# Nanobody substitutions against LAMTOR5

The target is Ragulator complex protein LAMTOR5.

Target sequence: MESTLEQHLDDTMKNPAIIGVLCTDQQGHILGCRGSLSDEHGGVVSVLARQAASLTKDPTDSPTVCLESDSGNILVRAHGTITVAVHKMSS

Starting nanobody, numbered sequentially along the chain: DVQLVESGGGSVQAGGSLRLSCAASGRTSSIKVMAWFRQAPGKEREFVVAIRLSDGATSYADSVKGRFTISVDNAKDTVYLQMNSLKPEDTAVYYCAAVAARGNYKDIKFYWGLGTQVTVSS

Modelled complex:
């Protein structure tokens, strides 16, 4: 049985250390979001992932961008044709 | 603003138990998540456990599953960490943390306590 994107977002949010999640396509269009991340973040998230990928030489190695701030950490990573951002408690 | 005060730390022998408390004060109605982190000497601070106050959902680090239990009082301003079957590797300063926010996670702020020392000797 295939799981829906909405189900995967809900499963991610079951971890109370995660306070937001967002998925976009390669153009920054929102595929789904929960919590502290919303559709207004899609463009920035997709651009960050795309620009970060230009720093690696291996196309199979997707970098993770970590934005640390007083409001926690936002982790952004491309997974094939989608980009995922997770907002979590800082460590 | 939110203030967090930990208590209950101390020294025990391996296999023993301790119960940590974290009392929150101030604007506690804004707290959405409470958590424990720990930091051993020479190591980075690591996640131990978190609880979401709205529904009681919890997440534990693998290293403490089955041994540690988080709970919260009825007023949701004090969180407890019951630590059983303690090992020397659990020795650390334990920090209470809170995520405070308005509504749908607007204006998010993170708060940290000053920490309480837990020492487990063999």
């Amino acid at each position: 049985m295939e799981s829906t994107l909405e189900q995967h977002l809900d499963d991610t949010m079951k971890n109370p250390a995660i306070i937001g999640v967002l998925c976009t396509d390669q153009q920054g269009h929102i595929l789904g979001c929960r919590g502290s991340l919303s559709d207004e973040h899609g463009g920035v998230v997709s651009v960050l992932a795309r620009q970060a990928a230009s720093l690696t030489k291996d196309p199979t190695d997707s970098p993770t961008v970590c934005l640390e701030s007083d409001s926690g950490n936002i982790l952004v990573r491309a997974h094939g044709t989608i980009t995922v951002a997770v907002h979590k408690m800082s460590s | 603003d939110v203030q967090l005060v930990e208590s209950g730390g101390g020294s025990v022998q391996a296999g023993g138990s301790l119960r940590l408390s974290c009392a929150a004060s101030g604007r506690t109605s804004s707290i959405k998540v409470m958590a424990w982190f720990r930091q051993a000497p020479g190591k980075e601070r690591e996640f131990v456990v978190a609880i979401r106050l709205s529904d009681g959902a919890t997440s534990y680090a693998d290293s403490v599953k089955g041994r540690f239990t988080i709970s919260v009082d009825n007023a949701k301003d004090t969180v407890y960490l019951q630590m059983n079957s303690l090992k020397p590797e659990d020795t650390a300063v334990y920090y209470c943390a809170a995520v405070a926010a308005r509504g749908n996670y607007k204006d998010i702020k993170f708060y940290w306590g000053l920490g309480t020392q837990v020492t487990v000797s063999s």

All structures and effects on binding described here are computed predictions, not measurements.

## Step 1: Arg52Asp

Binder Arg52, in CDR2, hydrogen-bonds to the backbone of target Met13. Computed scoring places Arg52Asp far below the parent, meaning the best design so far. The variant has no reliable bound pose. Aspartate is short, negatively charged and unable to donate a hydrogen bond to a backbone carbonyl, so it probably cannot replace arginine here.

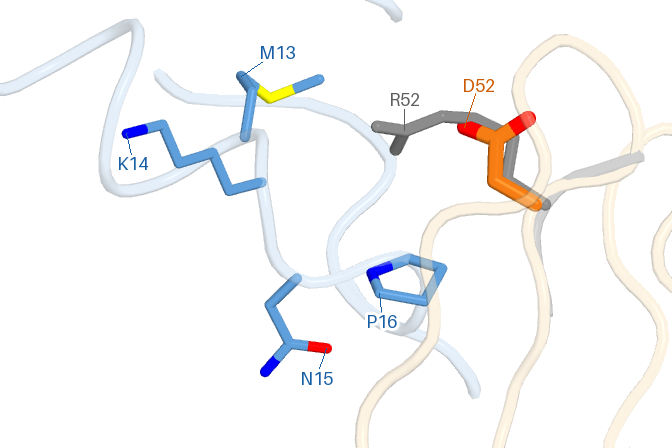
Arg52Asp is overlaid on the parent's pose near target Met13 to Pro16, with the old side chain gray, the new one orange and target residues blue. These views use one predicted model apiece and draw its polar contacts as dashes; the discussion ignores those that don't recur across predictions.

## Step 2: Ile51Val

Binder Ile51, in CDR2, only grazes target Pro16. With Ile51Val, predicted binding holds about steady, and the parent is kept. Valine grazes Pro16 in the same way, while binder Ile108 loses its contact with target Ile19. The removed carbon appears to contribute little.

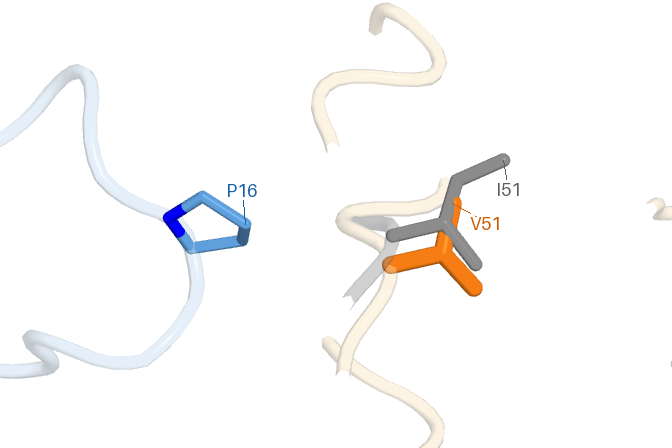
Ile51Val is shown with target Pro16.

## Step 3: Ser59Thr

Binder Ser59, in CDR2, rests against target Pro16. Judged against the parent, Ser59Thr confers essentially no change in predicted binding and is not adopted. Threonine reaches target Asn15 as well as Pro16, which suggests that there is room for its methyl group but little to gain from it.

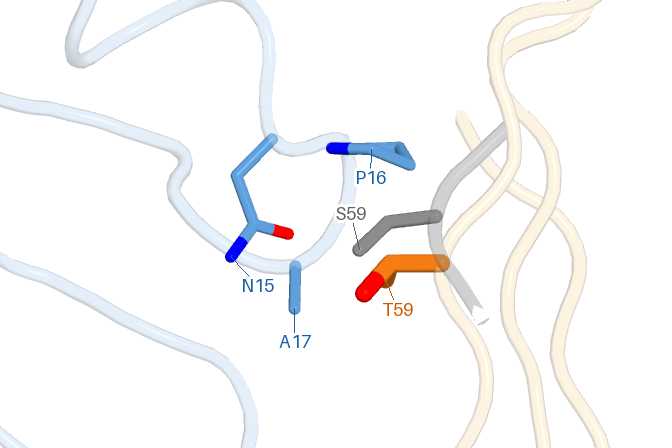
Ser59Thr is shown with target Asn15, Pro16 and Ala17.

## Step 4: Val99Leu

Binder Val99, in CDR3, lies against target Met89. Val99Leu makes predicted binding stronger, and the variant becomes the parent. Leucine keeps Met89 and extends to target Ile19, while binder Val33 also comes to touch Met89. The longer side chain probably fills the space between these two hydrophobic target residues more completely.

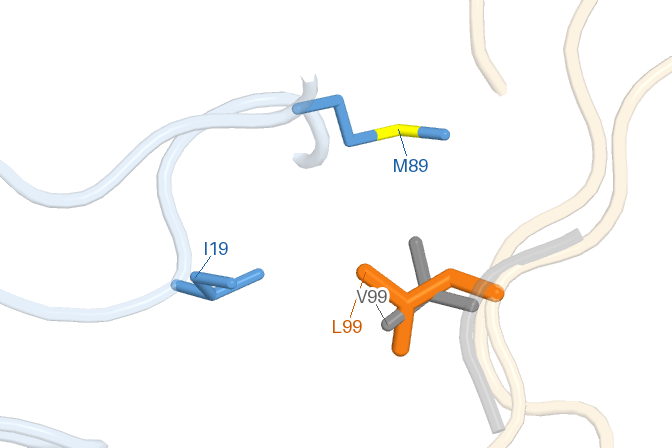
Val99Leu is shown with target Ile19 and Met89.

## Step 5: Ile51Met, Ile108Tyr and Phe110His

Binder Ile51 lies at the margin of target Pro16. In CDR3, Ile108 contacts target Ile19 and Ser71, and Phe110 covers target Ser71, Gly72 and Met89. With Ile51Met, Ile108Tyr and Phe110His present, the binder's hold is predicted to loosen sharply, and the parent stays. No dependable pose emerges. Tyrosine adds bulk, histidine adds polarity and methionine changes the shape of a CDR2 side chain, but their effects cannot be separated.

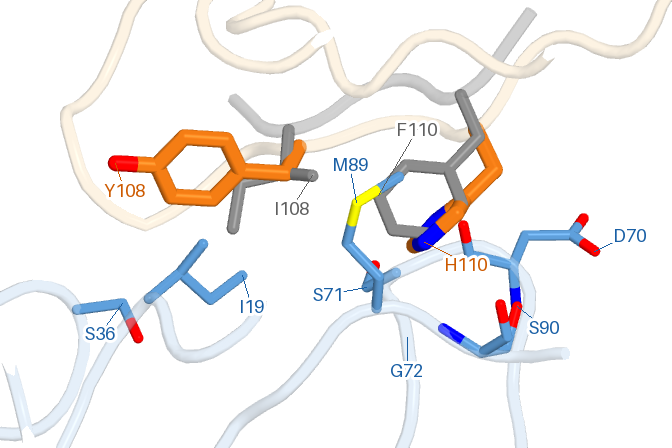
Ile108Tyr and Phe110His are shown with target Ile19, Ser36, Asp70 to Gly72, Met89 and Ser90.

## Step 6: Ala50Ser

Binder Ala50, in CDR2, sits against target Pro16. Ala50Ser yields a binder predicted to grip the target far less firmly than the parent, and it is discarded. The variant cannot be placed on the target with confidence. A hydroxyl pressed against the nonpolar proline ring may give up water without finding a hydrogen-bond partner, which could make even this small addition costly.

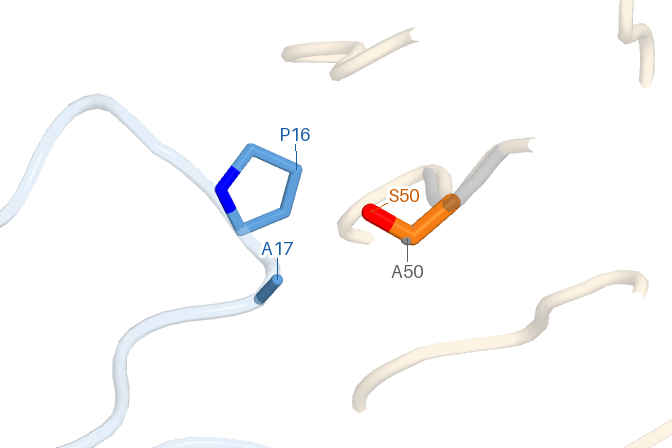
Ala50Ser is overlaid on the parent's pose beside target Pro16 and Ala17.

## Step 7: Phe110Leu

The ring of binder Phe110 contacts target Ser71, Gly72 and Met89. Computed scoring places Phe110Leu above the parent, and it is carried forward. Of those contacts, leucine retains only Ser71, so added packing does not explain the gain. The bulky ring may fit poorly against this largely polar stretch of target loop.

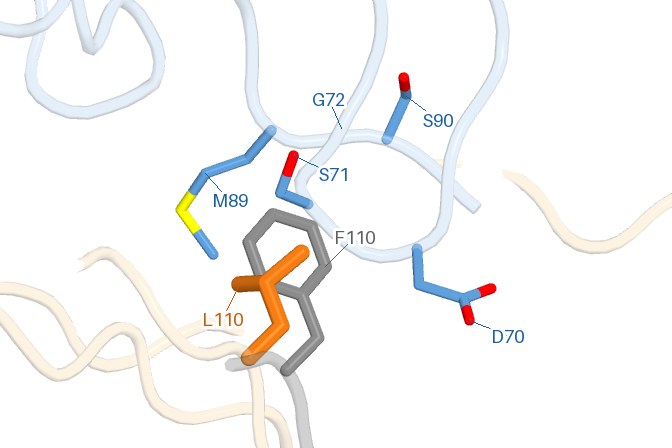
Phe110Leu is shown with target Asp70 to Gly72, Met89 and Ser90.

## Step 8: Tyr105Leu

Binder Tyr105, in CDR3, spans target Ile19, Gly35 and Ser36. With Tyr105Leu, predicted binding deteriorates, so tyrosine stays. Leucine makes no consistent contact with the target. The reach and flat face of the aromatic ring probably matter here, since hydrophobic character alone does not preserve the interaction.

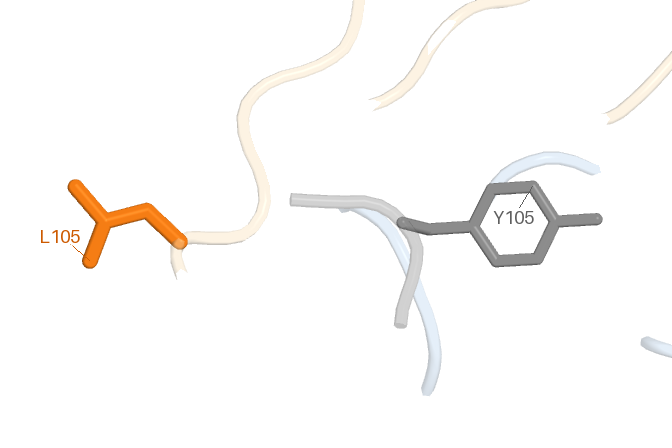
Tyr105Leu is shown with the parent overlaid on the variant's pose and no target residues drawn.

## Step 9: Leu99Val

Binder Leu99 contacts target Ile19 and Met89, and this substitution restores the starting residue in a binder that now carries Leu110. Judged against the parent, Leu99Val confers greatly diminished predicted binding and is rejected. Valine still touches both target residues, but binder Val33 loses Met89, while binder Ile108 gains target Ser36. The direction agrees with step 4 and suggests looser packing around Met89, although the contacts alone do not account for so large a drop.

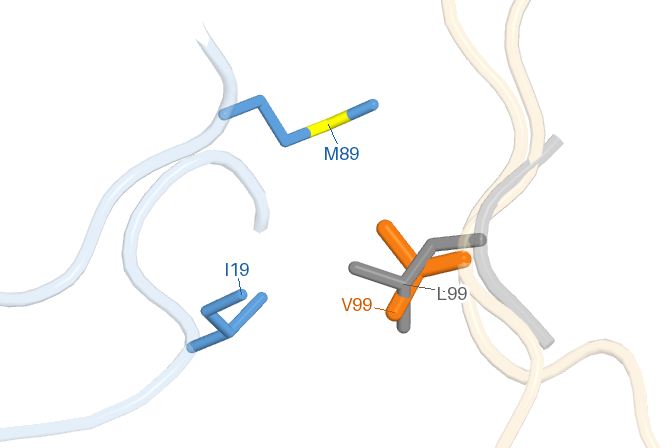
Leu99Val is shown with target Ile19 and Met89.

## Step 10: Leu110Gln

Binder Leu110 rests on target Ser71. Leu110Gln makes modelled binding stronger, and the variant becomes the parent. Gln110 lies against target Met89 and Ser90, hydrogen-bonds to both the side chain and backbone of Ser90, and forms a backbone-to-backbone hydrogen bond with target Asp70. Elsewhere, binder Ile108 gains target His87, binder Ser59 loses a hydrogen bond to target Asn15, and binder Tyr105 loses target Ile19. The new hydrogen bonds likely outweigh these losses, as a flexible amide can engage polar groups that phenylalanine and leucine cannot.

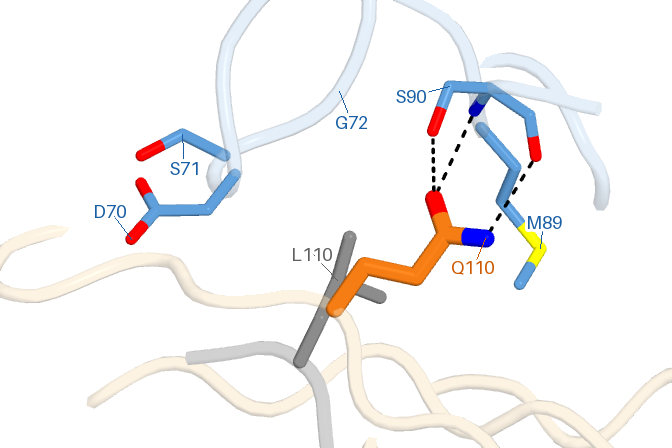
Leu110Gln is shown with target Asp70 to Gly72, Met89 and Ser90.

## Step 11: Arg52Met, Ala98Arg and Leu99Val

Binder Arg52 bonds to the backbone of target Met13. In CDR3, Ala98 just brushes target Met89, and Leu99 bridges target Ile19 and Met89. With Arg52Met, Ala98Arg and Leu99Val in place, the binder's hold is expected to loosen greatly, and none is kept. The complex has no reliable pose. Methionine cannot make arginine's hydrogen bond, Arg98 adds bulk and charge near Met89, and Val99 was already unfavorable in step 9. Any of the three could contribute.

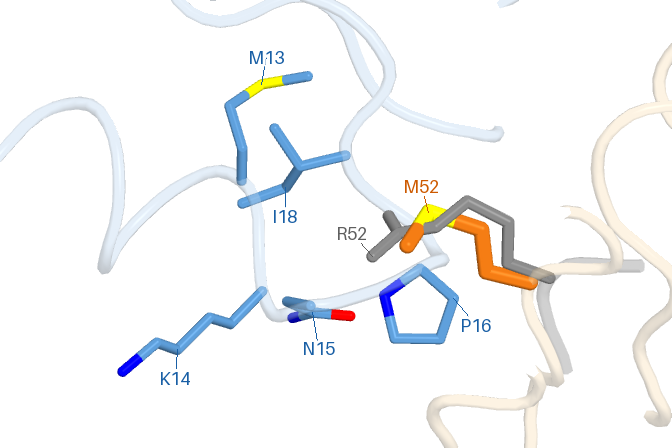
Arg52Met is overlaid on the parent's pose near target Met13 to Pro16 and Ile18.

## Step 12: Ser59Arg, Ile108Pro and Lys109Arg

Binder Ser59 touches target Pro16. Binder Ile108 contacts target Ser71 and His87, with a backbone hydrogen bond to Ser71, and its neighbor Lys109 skims target Asp70 and Ser71. Together, Ser59Arg, Ile108Pro and Lys109Arg yield a binder predicted to grip the target more firmly than the parent, and all three are carried forward.

Arg59 covers target Asn15 and Pro16, Pro108 trades the isoleucine's contacts for target Ile19, and Arg109 remains peripheral. Binder Tyr105 regains Ile19, and the binder's framework Arg45 reaches target Ser91. Proline may stiffen CDR3 in a shape that suits Ile19, but the gain cannot be assigned to any one substitution.

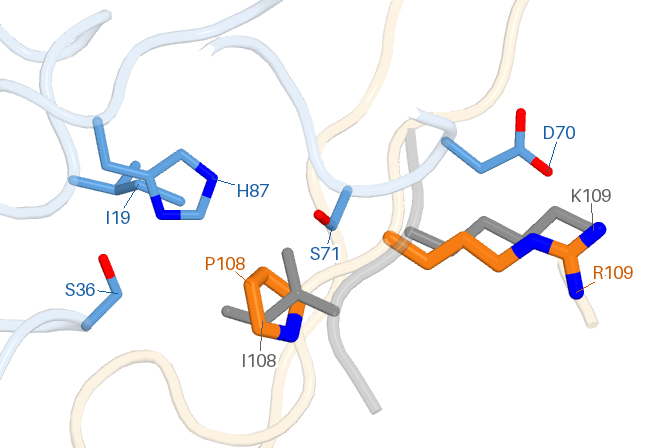
Ile108Pro and Lys109Arg are shown with target Ile19, Ser36, Asp70, Ser71 and His87.

## Step 13: Leu99Asp

Binder Leu99 continues to sit between target Ile19 and Met89. Computed scoring places Leu99Asp far below the parent, so leucine is retained. The variant has no well-defined position on the target. Aspartate is close to leucine in shape, but burying its charge between two hydrophobic side chains is probably very costly.

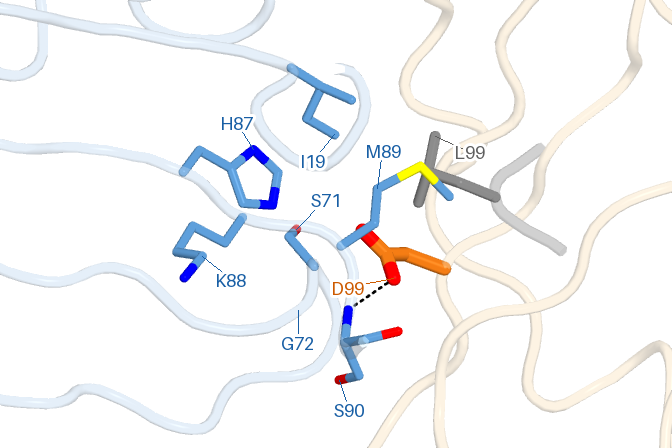
Leu99Asp is shown with target Ile19, Ser71, Gly72 and His87 to Ser90.

## Step 14: Arg59Phe

Binder Arg59 lies along target Asn15 and Pro16. With Arg59Phe, predicted binding stays about the same, and the parent is unchanged. Phenylalanine keeps only Asn15, while binder Arg52 picks up Pro16 and binder Asn104 picks up target Gly35. Together with step 3, this suggests a tolerant position at which a positive charge is not essential.

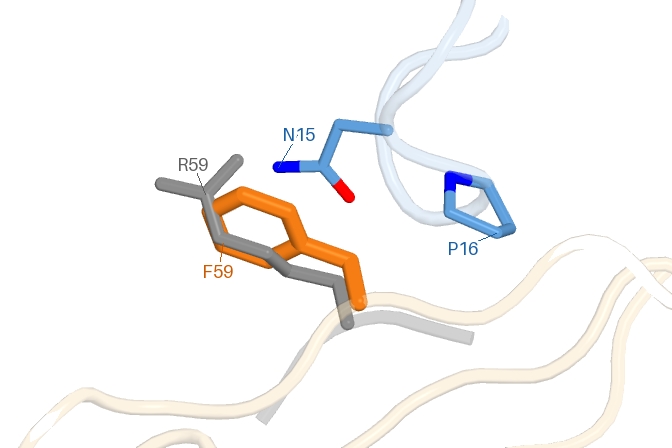
Arg59Phe is shown with target Asn15 and Pro16.

## Step 15: Ala97Leu

Binder Ala97, at the base of CDR3, makes only marginal contact with target Met89. Judged against the parent, Ala97Leu confers much weaker predicted binding and is dropped. No trustworthy pose is obtained. The larger side chain may crowd Met89 or disturb the binder residues around it.

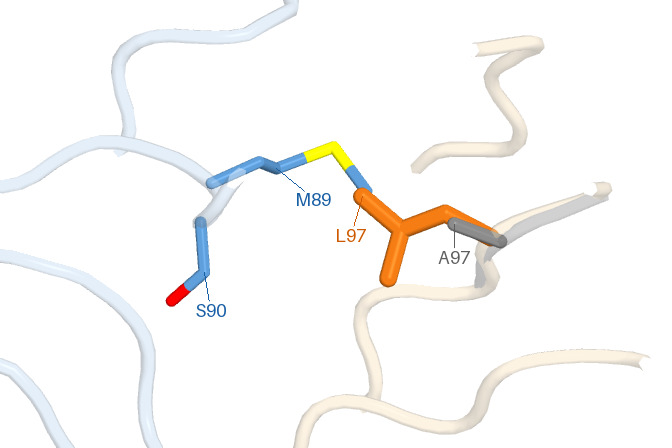
Ala97Leu is overlaid on the parent's pose beside target Met89 and Ser90.

## Step 16: Ala97Ile

The same binder alanine, at the edge of target Met89, is replaced by a β-branched residue. Ala97Ile makes predicted binding much weaker, and alanine stays. Again the bound pose is unresolved. Two differently shaped hydrophobic residues give the same result, which points to a lack of room at position 97.

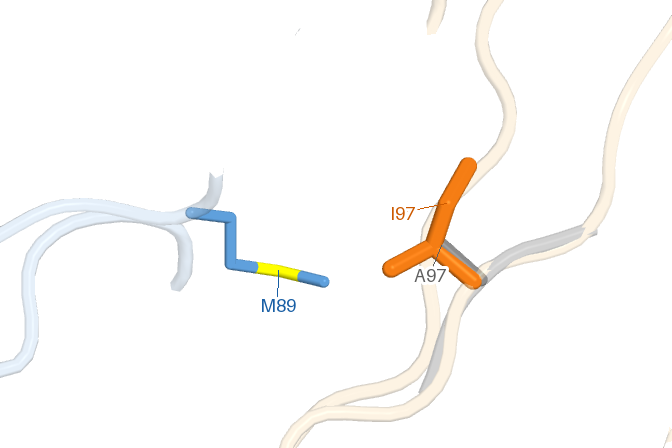
Ala97Ile is overlaid on the parent's pose beside target Met89.

## Step 17: Leu99Phe, Asn104Arg and Pro108Ala

In the binder's CDR3, Leu99 contacts target Ile19 and Met89, Asn104 lightly touches target Gly35 and Ser36, and Pro108 rests on Ile19. With Leu99Phe, Asn104Arg and Pro108Ala present, the binder's hold is predicted to loosen severely, and the parent is kept. The variant settles into no convincing pose. Phenylalanine may overfill the space at Met89, alanine may relax the loop and arginine adds a long charged side chain, but this step isolates none of them.

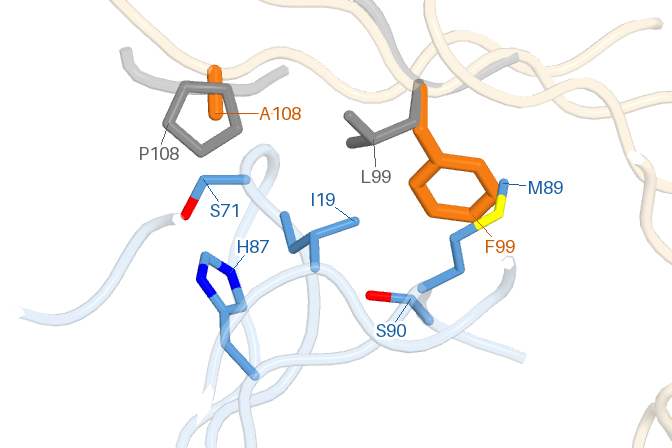
Leu99Phe and Pro108Ala are overlaid on the parent's pose near target Ile19, Ser71, His87, Met89 and Ser90.

## Final design

The best design comes from step 12 and differs from the start by Ser59Arg, Val99Leu, Ile108Pro, Lys109Arg and Phe110Gln. It is predicted to bind far better than the starting nanobody, and its interface is modelled with confidence.

Final sequence: DVQLVESGGGSVQAGGSLRLSCAASGRTSSIKVMAWFRQAPGKEREFVVAIRLSDGATRYADSVKGRFTISVDNAKDTVYLQMNSLKPEDTAVYYCAALAARGNYKDPRQYWGLGTQVTVSS

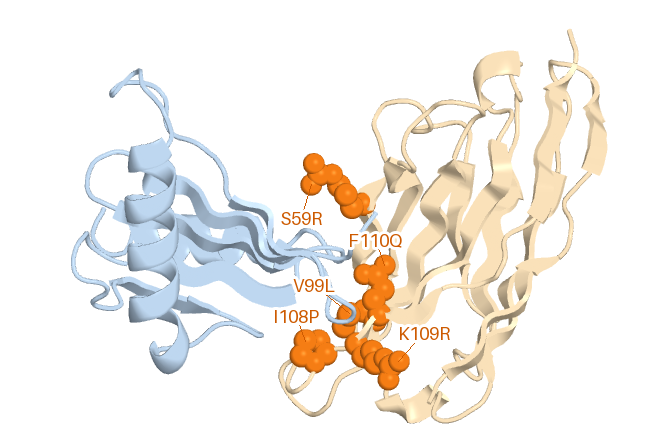
The final complex is shown with the target pale blue, the binder pale orange and the side chains that differ from the start as orange spheres.

## What the target wants from a binder

The predictions favor closely fitted hydrophobic packing around target Ile19 and Met89. Binder Leu99 bridges the two and fares better than valine or aspartate. Binder Val33, Ala35 and Phe37 also contact Met89, while Tyr105 and Pro108 cover Ile19. Position 105 prefers tyrosine, which also reaches target Gly35 and Ser36, to leucine. Proline at 108 is supported only as part of a combined change.

At target Asp70 and Ser90, the predictions favor hydrogen bonding from binder position 110, where glutamine outperforms leucine and leucine outperforms phenylalanine. The binder's framework residues Phe37, Arg45 and Trp112 line the target's terminal Ser90–Ser91 segment, although they were not varied.

Along target Met13 to Ala17, the favored arrangement has a long hydrogen-bond donor, binder Arg52, reaching the Met13 backbone, a small nonpolar Ala50 against Pro16, and Phe47 against Ala17. Binder position 59 appears permissive, and position 51 tolerates valine.

The predictions argue against a negative charge at binder position 52 or 99, a hydroxyl at 50, shorter side chains at 99 or 105, and added bulk at 97.